# Side-chain replacements in a minibinder against a DUF429 protein

Target, a DUF429 domain-containing protein from Campylobacterales: MHKETSYLGIDLAWGRKNFSALTLMMGNRVIQTVYLQSDEAILDYIYAIKPDKIAVDAALEVKNESGTRAVERALLKDFAQYKLGIYPINKKIMDRLYGGNRAEELFARLHAYTLRENLFEVYTHATIIRCFTQNSVLPYKRKKGRTTAFIKEQLTLLQNFLLDATCGLEPYDISISNTRELKIIEDKLDSIVCAYSLHRAACVGFDSYDGLLVVPKASNHLTTDLETV

Starting binder, 79 residues: MPFLSDDELRRRELERELDVYFDLYKAIDRIKDSFEDILFDNGFEPDDHPELYAILDELGEIRDRIFKSIVRVDEELAQ

Predicted starting complex, target first:
Amino acid sequence: MHKETSYLGIDLAWGRKNFSALTLMMGNRVIQTVYLQSDEAILDYIYAIKPDKIAVDAALEVKNESGTRAVERALLKDFAQYKLGIYPINKKIMDRLYGGNRAEELFARLHAYTLRENLFEVYTHATIIRCFTQNSVLPYKRKKGRTTAFIKEQLTLLQNFLLDATCGLEPYDISISNTRELKIIEDKLDSIVCAYSLHRAACVGFDSYDGLLVVPKASNHLTTDLETV
Amino acid sequence: MPFLSDDELRRRELERELDVYFDLYKAIDRIKDSFEDILFDNGFEPDDHPELYAILDELGEIRDRIFKSIVRVDEELAQ
Repeated sequence: MHKETSYLGIDLAWGRKNFSALTLMMGNRVIQTVYLQSDEAILDYIYAIKPDKIAVDAALEVKNESGTRAVERALLKDFAQYKLGIYPINKKIMDRLYGGNRAEELFARLHAYTLRENLFEVYTHATIIRCFTQNSVLPYKRKKGRTTAFIKEQLTLLQNFLLDATCGLEPYDISISNTRELKIIEDKLDSIVCAYSLHRAACVGFDSYDGLLVVPKASNHLTTDLETV
Repeated sequence: MPFLSDDELRRRELERELDVYFDLYKAIDRIKDSFEDILFDNGFEPDDHPELYAILDELGEIRDRIFKSIVRVDEELAQ
């Protein structure tokens, strides 16, 4: 009997005082989602579960002092039409605005994980476009001009996509959630998308951006497109 | 020559400007974070307090405009 590949998806907060969401998947099954704050708690969790692959929605390697990484330049070629906030990432910006790059520092401490081999960057918006909406942005994040009711509607759509695409996911009650609870749900759903990015990439193939960031390919055919009645 | 060219003087001016933009970004970001924390700690929701959340959103827009200035000057210095 074949062992399913395990994937850990991480929506890593830039600040060390903020909570990060982590989701463990085994194959297409969502096993657990946790909400951890400290670097030590995150490392202890990874050490305990030893996932086969890790997906992080953060810059894991920043070598350029200024300007734009090859990752962002390549992403813009495919995703500029969607007007996503694909902004330049460089050492100067990371150092001056954030006191360094938490993601690089944290994952350098994991000796069993090697960038581009079993540790990858992912970009949740790109995965959602490729795998779920197929040509449109899903606007589930709070932004000027978006009401709470609209955000709840969009988060519900994201959750429904994930419920259809995975098994074992226990749905969150978005409709009765306050703003604090909605942010936690958003972070948790993002971490599921992170793990799903690598699982889906293994199933249908992927585009690689500088060998570092992975986005699944869109499916050419869906069996449900054929009316079976 | 030991004297600064016009181009070198321009680059120094841009570097000083960039340092100011970094400091301004961080100042606004701290205010935004504090504002949000106060709303959060008091259980204020957007539907009940739309004017306060409009202010919070405008703080984010101000921060984002400063970030765009950071990017513009950083790109100019990288030439």

The binder meets the target with two helices and the loop between them. At one part of the site, binder Phe22, Tyr25, Lys26, Phe67 and Ile70 gather around a hydrophobic patch formed by target Ile93 and Leu97. Beside it, binder Asp19 pairs with target Arg96, and binder Asp74 with target Lys92. Elsewhere, binder Asp57 and Glu61 meet a basic target loop carrying Arg142 and Lys144, while binder Phe40 and Glu45 face target Asn178, Thr179 and Arg180.

None of these binders has been made or tested, and all structures and binding effects are predictions. Every replacement is in the binder, and each mutant is built from and compared with the parent, meaning the best design so far.

## Lys26Tyr

Evaluating Lys26Tyr suggests poorer binding to the target. In helix 1, the lysine lies against target Leu97, whereas the tyrosine finds no lasting contact. Binder Ile70 also leaves that leucine, and binder Asp74 loses its salt bridge to target Lys92. A rigid ring probably fits this spot less well than a flexible chain. The parent is unchanged.

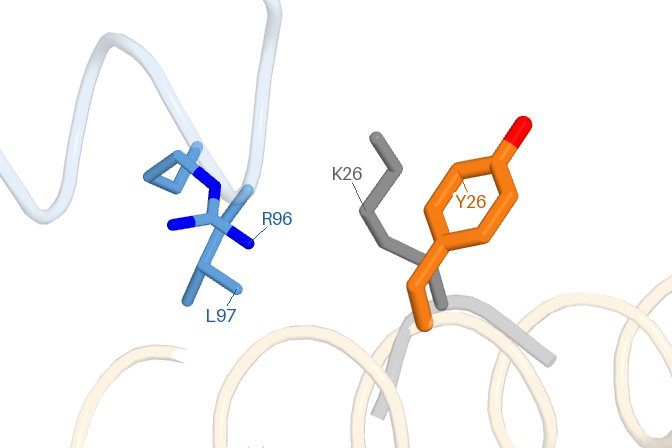
Lys26Tyr beside target Arg96 and Leu97, with the old side chain in gray, the new one in orange and target residues in blue. Only one of the repeated predictions is pictured each time, with dashes for its possible hydrogen bonds; the text follows the consensus of the predictions, so the two can differ.

## Phe40Trp

Binding after Phe40Trp is predicted to be stronger. The phenylalanine, late in helix 1, touches only target Arg180. Tryptophan keeps that contact and reaches target Thr179 and Lys183 too, although binder Glu45 gives up some packing against the threonine.

Arginine and lysine have long hydrocarbon stems beneath their charges, and the broader indole ring plausibly covers more of this surface. The mutant becomes the parent.

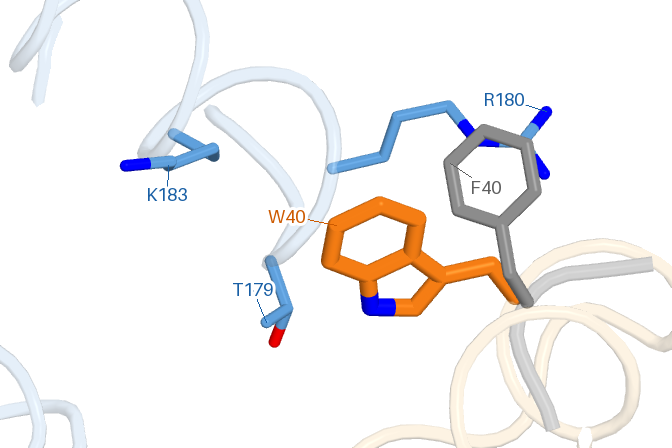
Phe40Trp with target Thr179, Arg180 and Lys183.

## Tyr53Trp, Ala54Glu and Glu58Asp

Owing to Tyr53Trp, Ala54Glu and Glu58Asp, all in helix 2, the complex is expected to weaken. Tyr53 rests against target Arg142, but tryptophan holds no contact here. Position 54 stays clear of the target, while Asp58 gains a salt bridge to target Lys144.

Farther off, binder Trp40 loses target Lys183, and the salt bridge from binder Asp41 to target Arg180 breaks. One new ion pair apparently cannot offset these losses, and the parent stays.

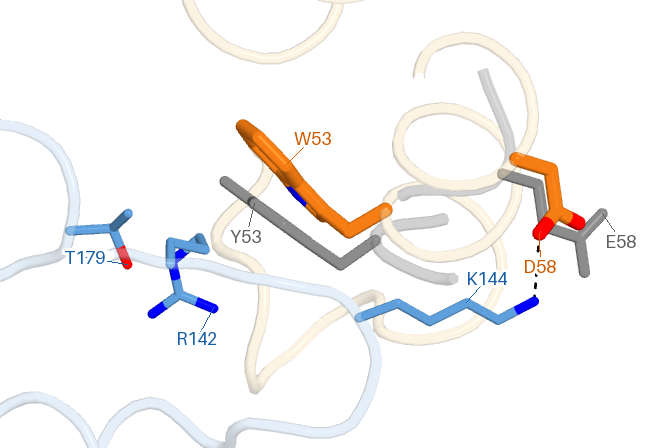
Tyr53Trp and Glu58Asp with target Arg142, Lys144 and Thr179.

## Leu18Met, Lys26Met and Asp41Tyr

With Leu18Met, Lys26Met and Asp41Tyr in helix 1, the modelled complex holds together less tightly than the parent's. Met18 touches target Lys92 as leucine does. Met26 keeps the contact with target Leu97 but lacks the hydrogen bond that the parent's lysine makes to the backbone of target Arg96. Tyr41 forfeits the salt bridge to target Arg180 and gains nothing.

Binder Asp74 also parts from target Lys92. The lost polar contacts are a likely cost, though no one replacement can be blamed. The mutant is set aside.

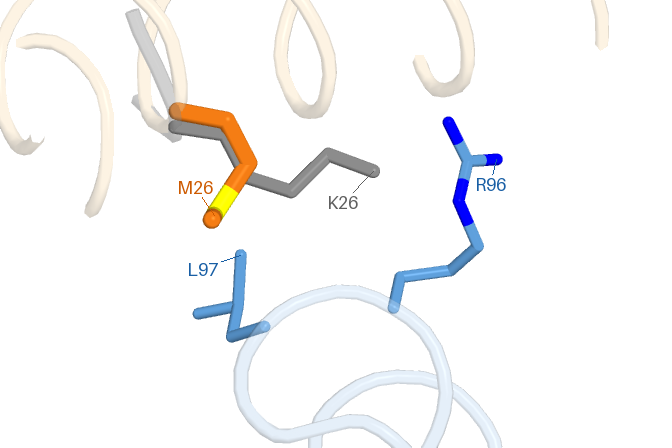
Lys26Met with target Arg96 and Leu97.

## Met1Gly, Leu9Ile and Asp19Asn

The mutant carrying Met1Gly, Leu9Ile and Asp19Asn is likely to bind about as well as the parent. Positions 1 and 9 have no stable contact with the target before or after. At position 19 in helix 1, the salt bridge to target Arg96 becomes a hydrogen bond.

Asparagine is close to aspartate in shape and can still accept a hydrogen bond from arginine, which may be enough here. The parent is retained.

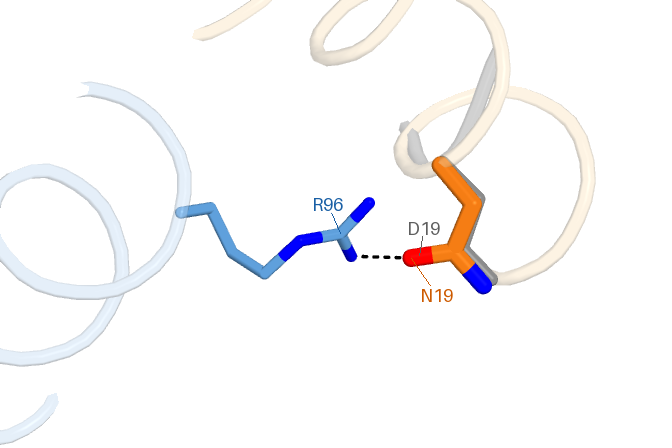
Asp19Asn with target Arg96.

## Asp41His, Glu61Gln and Phe67Ser

Evaluating Asp41His, Glu61Gln and Phe67Ser suggests much poorer binding. The mutant cannot be placed reliably on the target, so only the old contacts can guide us. In the parent, Asp41 pairs with target Arg180, Glu61 pairs with target Lys144, and Phe67 in helix 2 covers target Tyr87, Ile93 and Leu97.

Removing two negative charges and a large hydrophobic ring probably undermines three parts of the interface at once. None of these replacements is kept.

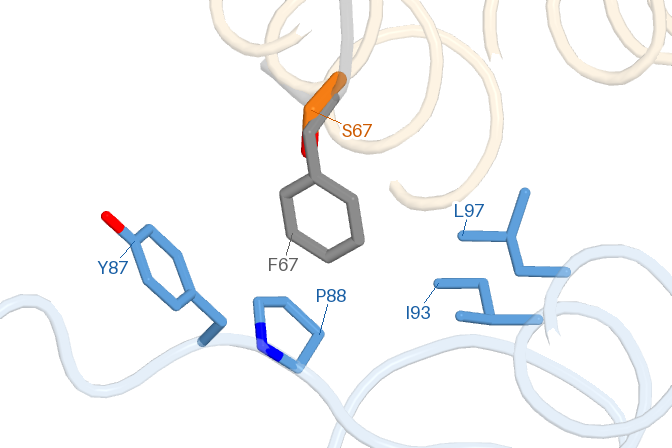
Phe67Ser with target Tyr87, Pro88, Ile93 and Leu97.

## Lys26Ile, Gly60Leu and Phe67Tyr

After Lys26Ile, Gly60Leu and Phe67Tyr, predicted binding is stronger. Ile26 gives up the backbone hydrogen bond to target Arg96 but stays against target Leu97, a natural partner for an aliphatic side chain. Leu60, in helix 2, just grazes target Arg142. Tyr67 preserves the phenylalanine's contacts and adds a hydrogen bond to the backbone of target Pro88.

Binder Trp40 and Tyr53 also gain hydrogen bonds to target Thr179, and binder Pro46 settles against it, while binder Ile70 leaves target Leu97. The tyrosine hydroxyl is an attractive explanation, but its effect is not isolated. All three replacements pass into the new parent.

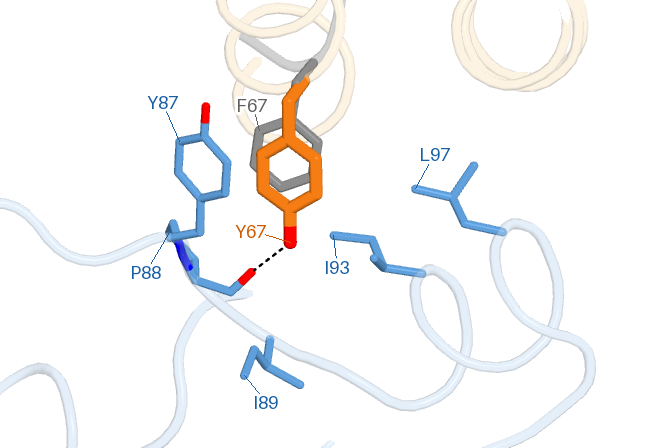
Phe67Tyr with target Tyr87, Pro88, Ile89, Ile93 and Leu97.

## Glu45Val, Glu58Thr and Asp74Ser

Owing to Glu45Val, Glu58Thr and Asp74Ser, the complex is predicted to weaken. In the binder's loop, Glu45 hydrogen-bonds to both the side chain and backbone of target Thr179, whereas valine only brushes target Asn178. Thr58 loses the salt bridge that Glu58 makes to target Lys144 in this parent.

Late in helix 2, Asp74 links target Ser66, Gly67, Asn90 and Lys92, but serine has only a main-chain hydrogen bond to Gly67. Binder Trp40 also slips from target Thr179 and Lys183. A new salt bridge from binder Asp37 to target Arg180 seems too little compensation, and the parent stands.

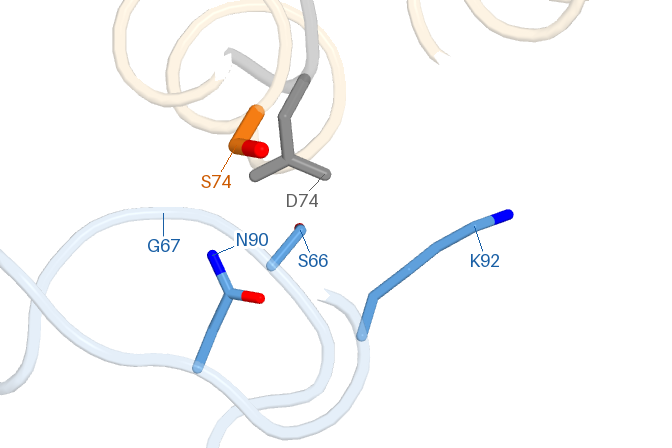
Asp74Ser with target Ser66, Gly67, Asn90 and Lys92.

## Asp64Asn, Tyr67His and Asp74Glu

The mutant with Asp64Asn, Tyr67His and Asp74Glu in helix 2 forms a looser predicted complex than the parent does. Asn64 loses the aspartate's hydrogen bond to target Tyr87. The smaller, more polar His67 still touches that tyrosine but misses target Pro88, Ile93 and Leu97.

Glu74 keeps the hydrogen bond to target Asn90 and touches target Ile93, but loses target Ser66, Gly67 and Lys92. Its charge is unchanged, so the extra methylene may misplace the carboxylate. We keep the parent.

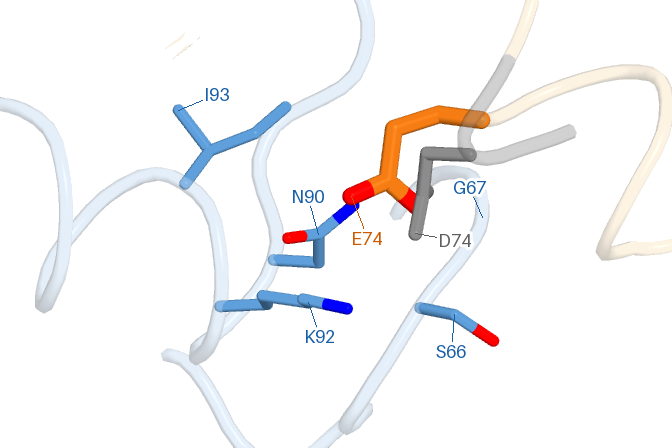
Asp74Glu with target Ser66, Gly67, Asn90, Lys92 and Ile93.

## Asp19Phe, Glu45Arg and Glu75Ser

The mutant combining Asp19Phe, Glu45Arg and Glu75Ser is likely to bind far less avidly than the parent. Phe19 trades the salt bridge to target Arg96 for a glancing contact. Arg45 loses the glutamate's hold on target Asn178 and Thr179, and binder Trp40 again lets go of target Thr179 and Lys183. Ser75 loses only a marginal contact with target Thr68.

Arginine cannot stand in for a carboxylate as a hydrogen-bond acceptor, and it may also be repelled by this basic surface. The mutant is dropped.

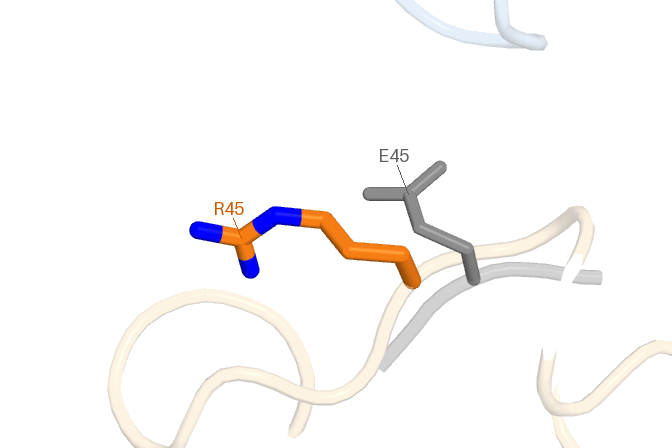
Glu45Arg, with the old binder laid onto the new pose and no target residue near enough to draw.

## Phe22Trp, Asp74Glu and Ala78Ser

Evaluating Phe22Trp, Asp74Glu and Ala78Ser suggests much poorer binding. The binder shifts on the target. Phe22 in helix 1 nestles among target Lys92, Ile93, Arg96 and Leu97, but tryptophan keeps only Ile93 and picks up target Pro88. Glu74 lies against target Gly67 and Pro88 without the aspartate's polar bonds, and Ser78 just skims target Arg73.

Binder Asp64 and Tyr67 lose their hydrogen bonds as well. The larger ring may not fit an already enclosed position, though Glu74 could also drive the shift. The parent remains.

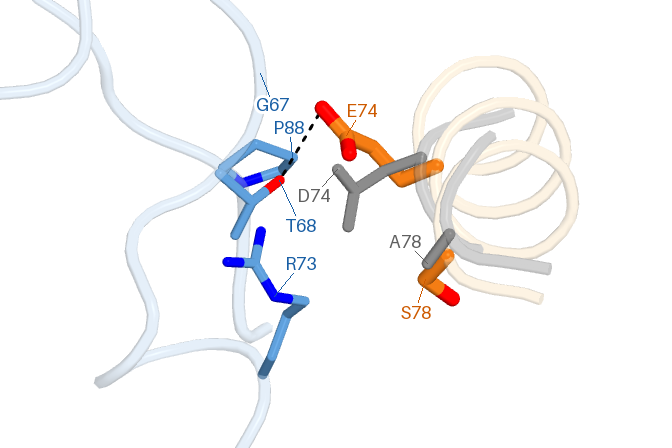
Asp74Glu and Ala78Ser with target Gly67, Thr68, Arg73 and Pro88, the old binder laid onto the new pose.

## Glu45Gln, Asp57Trp and Ala78Thr

Binding after Glu45Gln, Asp57Trp and Ala78Thr is computed to be far weaker. Gln45 touches target Asn178 but makes neither hydrogen bond to target Thr179. Trp57, in helix 2, leans on target Arg142 in place of a salt bridge and loses target Lys144. Position 78 remains peripheral.

Binder Trp40 loses its hydrogen bond and its contact with target Lys183, as it does with valine or arginine at position 45. This suggests that Glu45 helps hold the tryptophan in place. The parent is kept.

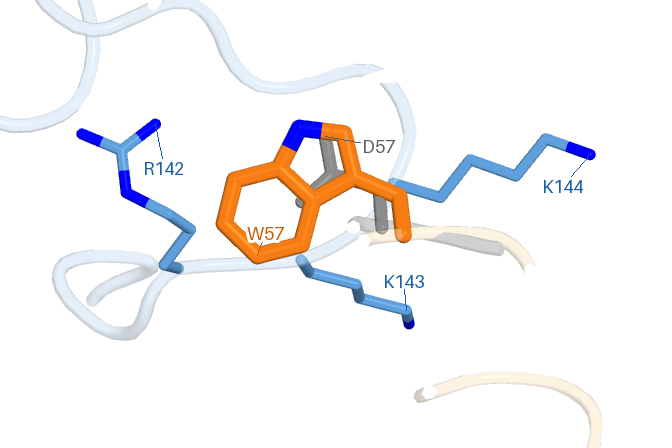
Asp57Trp with target Arg142, Lys143 and Lys144.

## Glu36Arg

With Glu36Arg, the complex is predicted to stay about as stable as before. Neither side chain at this helix 1 position makes a lasting contact with the target. Charge reversal seems tolerable where the residue has no partner, even against a basic site. The replacement is not carried forward.

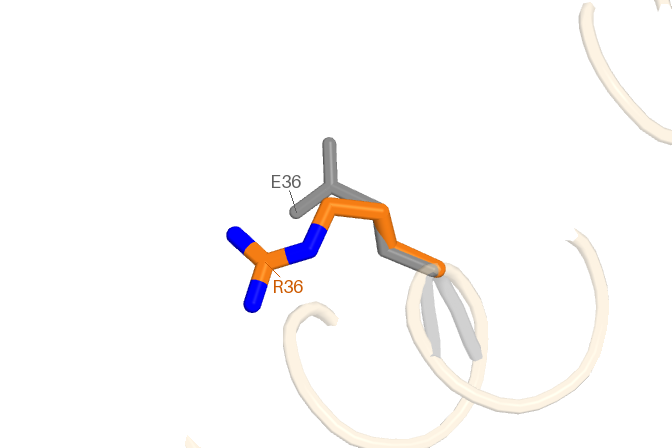
Glu36Arg, with no target residue near enough to draw.

## Asp23Glu, Tyr25Arg and Tyr67Arg

With Asp23Glu, Tyr25Arg and Tyr67Arg, the modelled complex is less tight than the parent's. In helix 1, Glu23 preserves the salt bridge to target Arg96, and Arg25 keeps target Leu97 while adding a hydrogen bond to target Tyr98.

Arg67 hydrogen-bonds to target Tyr87, which binder Asp64 ceases to do, and it abandons target Pro88, Ile93 and Leu97. Exchanging a ring for a charged group beside the hydrophobic patch is the likeliest cost. The parent is unchanged.

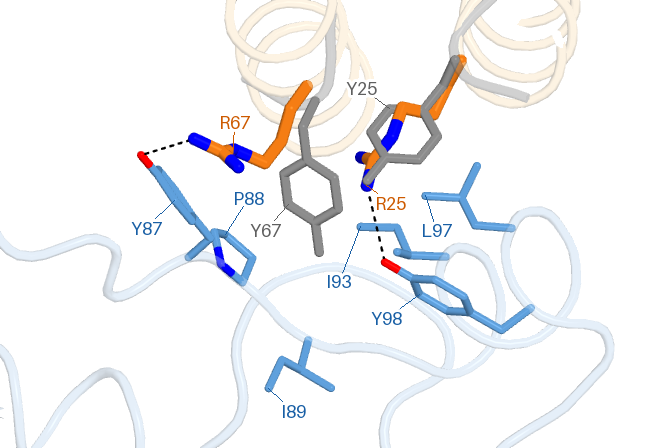
Tyr67Arg and Tyr25Arg with target Tyr87, Pro88, Ile93, Leu97 and Tyr98.

## Leu18Lys, Asp19Asn and Glu61Gln

The mutant bearing Leu18Lys, Asp19Asn and Glu61Gln is likely to bind much less avidly than the parent. Lys18 puts a positive charge beside target Lys92, which the leucine only grazes. Asn19 and Gln61 reduce the salt bridges with target Arg96 and Lys144 to hydrogen bonds.

Binder Glu15 gains a salt bridge to target Lys92, but binder Trp40, Pro46 and Tyr53 all loosen their hold on target Thr179, a distant effect that the local contacts do not explain. Asn19 is tolerated in an earlier mutant, so suspicion falls on Lys18, Gln61 or the accumulated loss of negative charge. The parent stays.

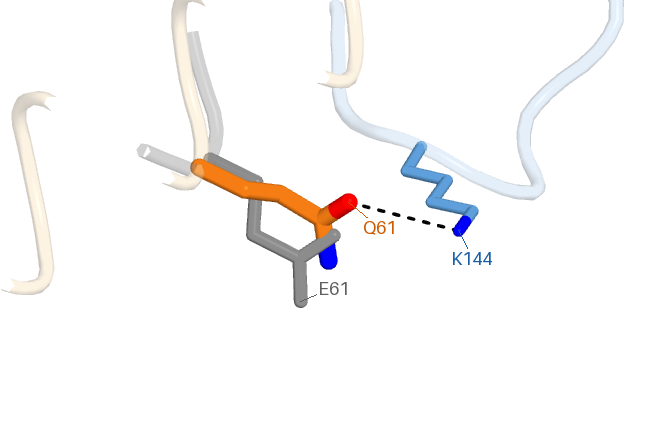
Glu61Gln with target Lys144.

## The best design

The best design carries Lys26Ile, Phe40Trp, Gly60Leu and Phe67Tyr. It is predicted to bind better than the starting binder, and its interface is modelled with confidence.

Its sequence: MPFLSDDELRRRELERELDVYFDLYIAIDRIKDSFEDILWDNGFEPDDHPELYAILDELLEIRDRIYKSIVRVDEELAQ

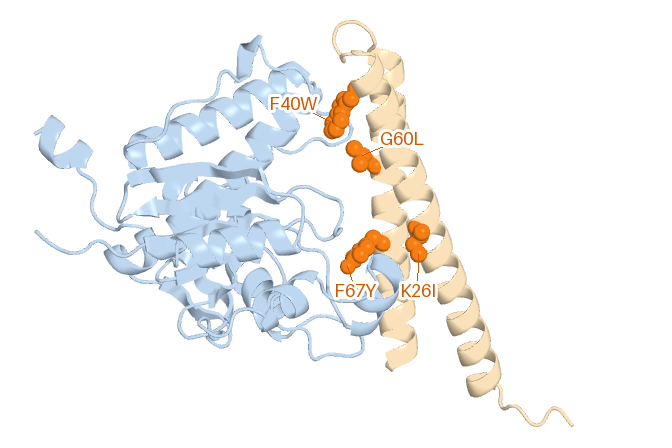
The whole final complex, with the target in pale blue, the binder in pale orange and side chains that differ from the start as orange spheres.

## What this target wants from a binder

Around target Ile93 and Leu97, the predictions favor hydrophobic side chains of matching size: binder Phe22, Tyr25, Ile26, Ile70 and Tyr67, whose hydroxyl also reaches the backbone of target Pro88. Against target Thr179, Arg180 and Lys183 they favor Trp40, the only replacement with a predicted gain on its own, supported by binder Glu45, Pro46 and Tyr53.

The polar parts of the site appear to want carboxylates. Binder Asp19 and Asp23 meet target Arg96, binder Asp41 meets target Arg180, and binder Asp57, Glu58 and Glu61 meet target Arg142 and Lys144. Binder Asp64 bonds to target Tyr87, and the short Asp74 fits among target Gly67, Asn90 and Lys92. Of these, position 19 can accept asparagine.

The predictions argue against tyrosine at binder position 26 and, less directly because the replacements come in groups, against tryptophan at 22, 53 or 57, serine, histidine or arginine at 67, and changes to Glu45 or Asp74. They also disfavor stripping several interface carboxylates at once or placing a positive charge beside target Lys92.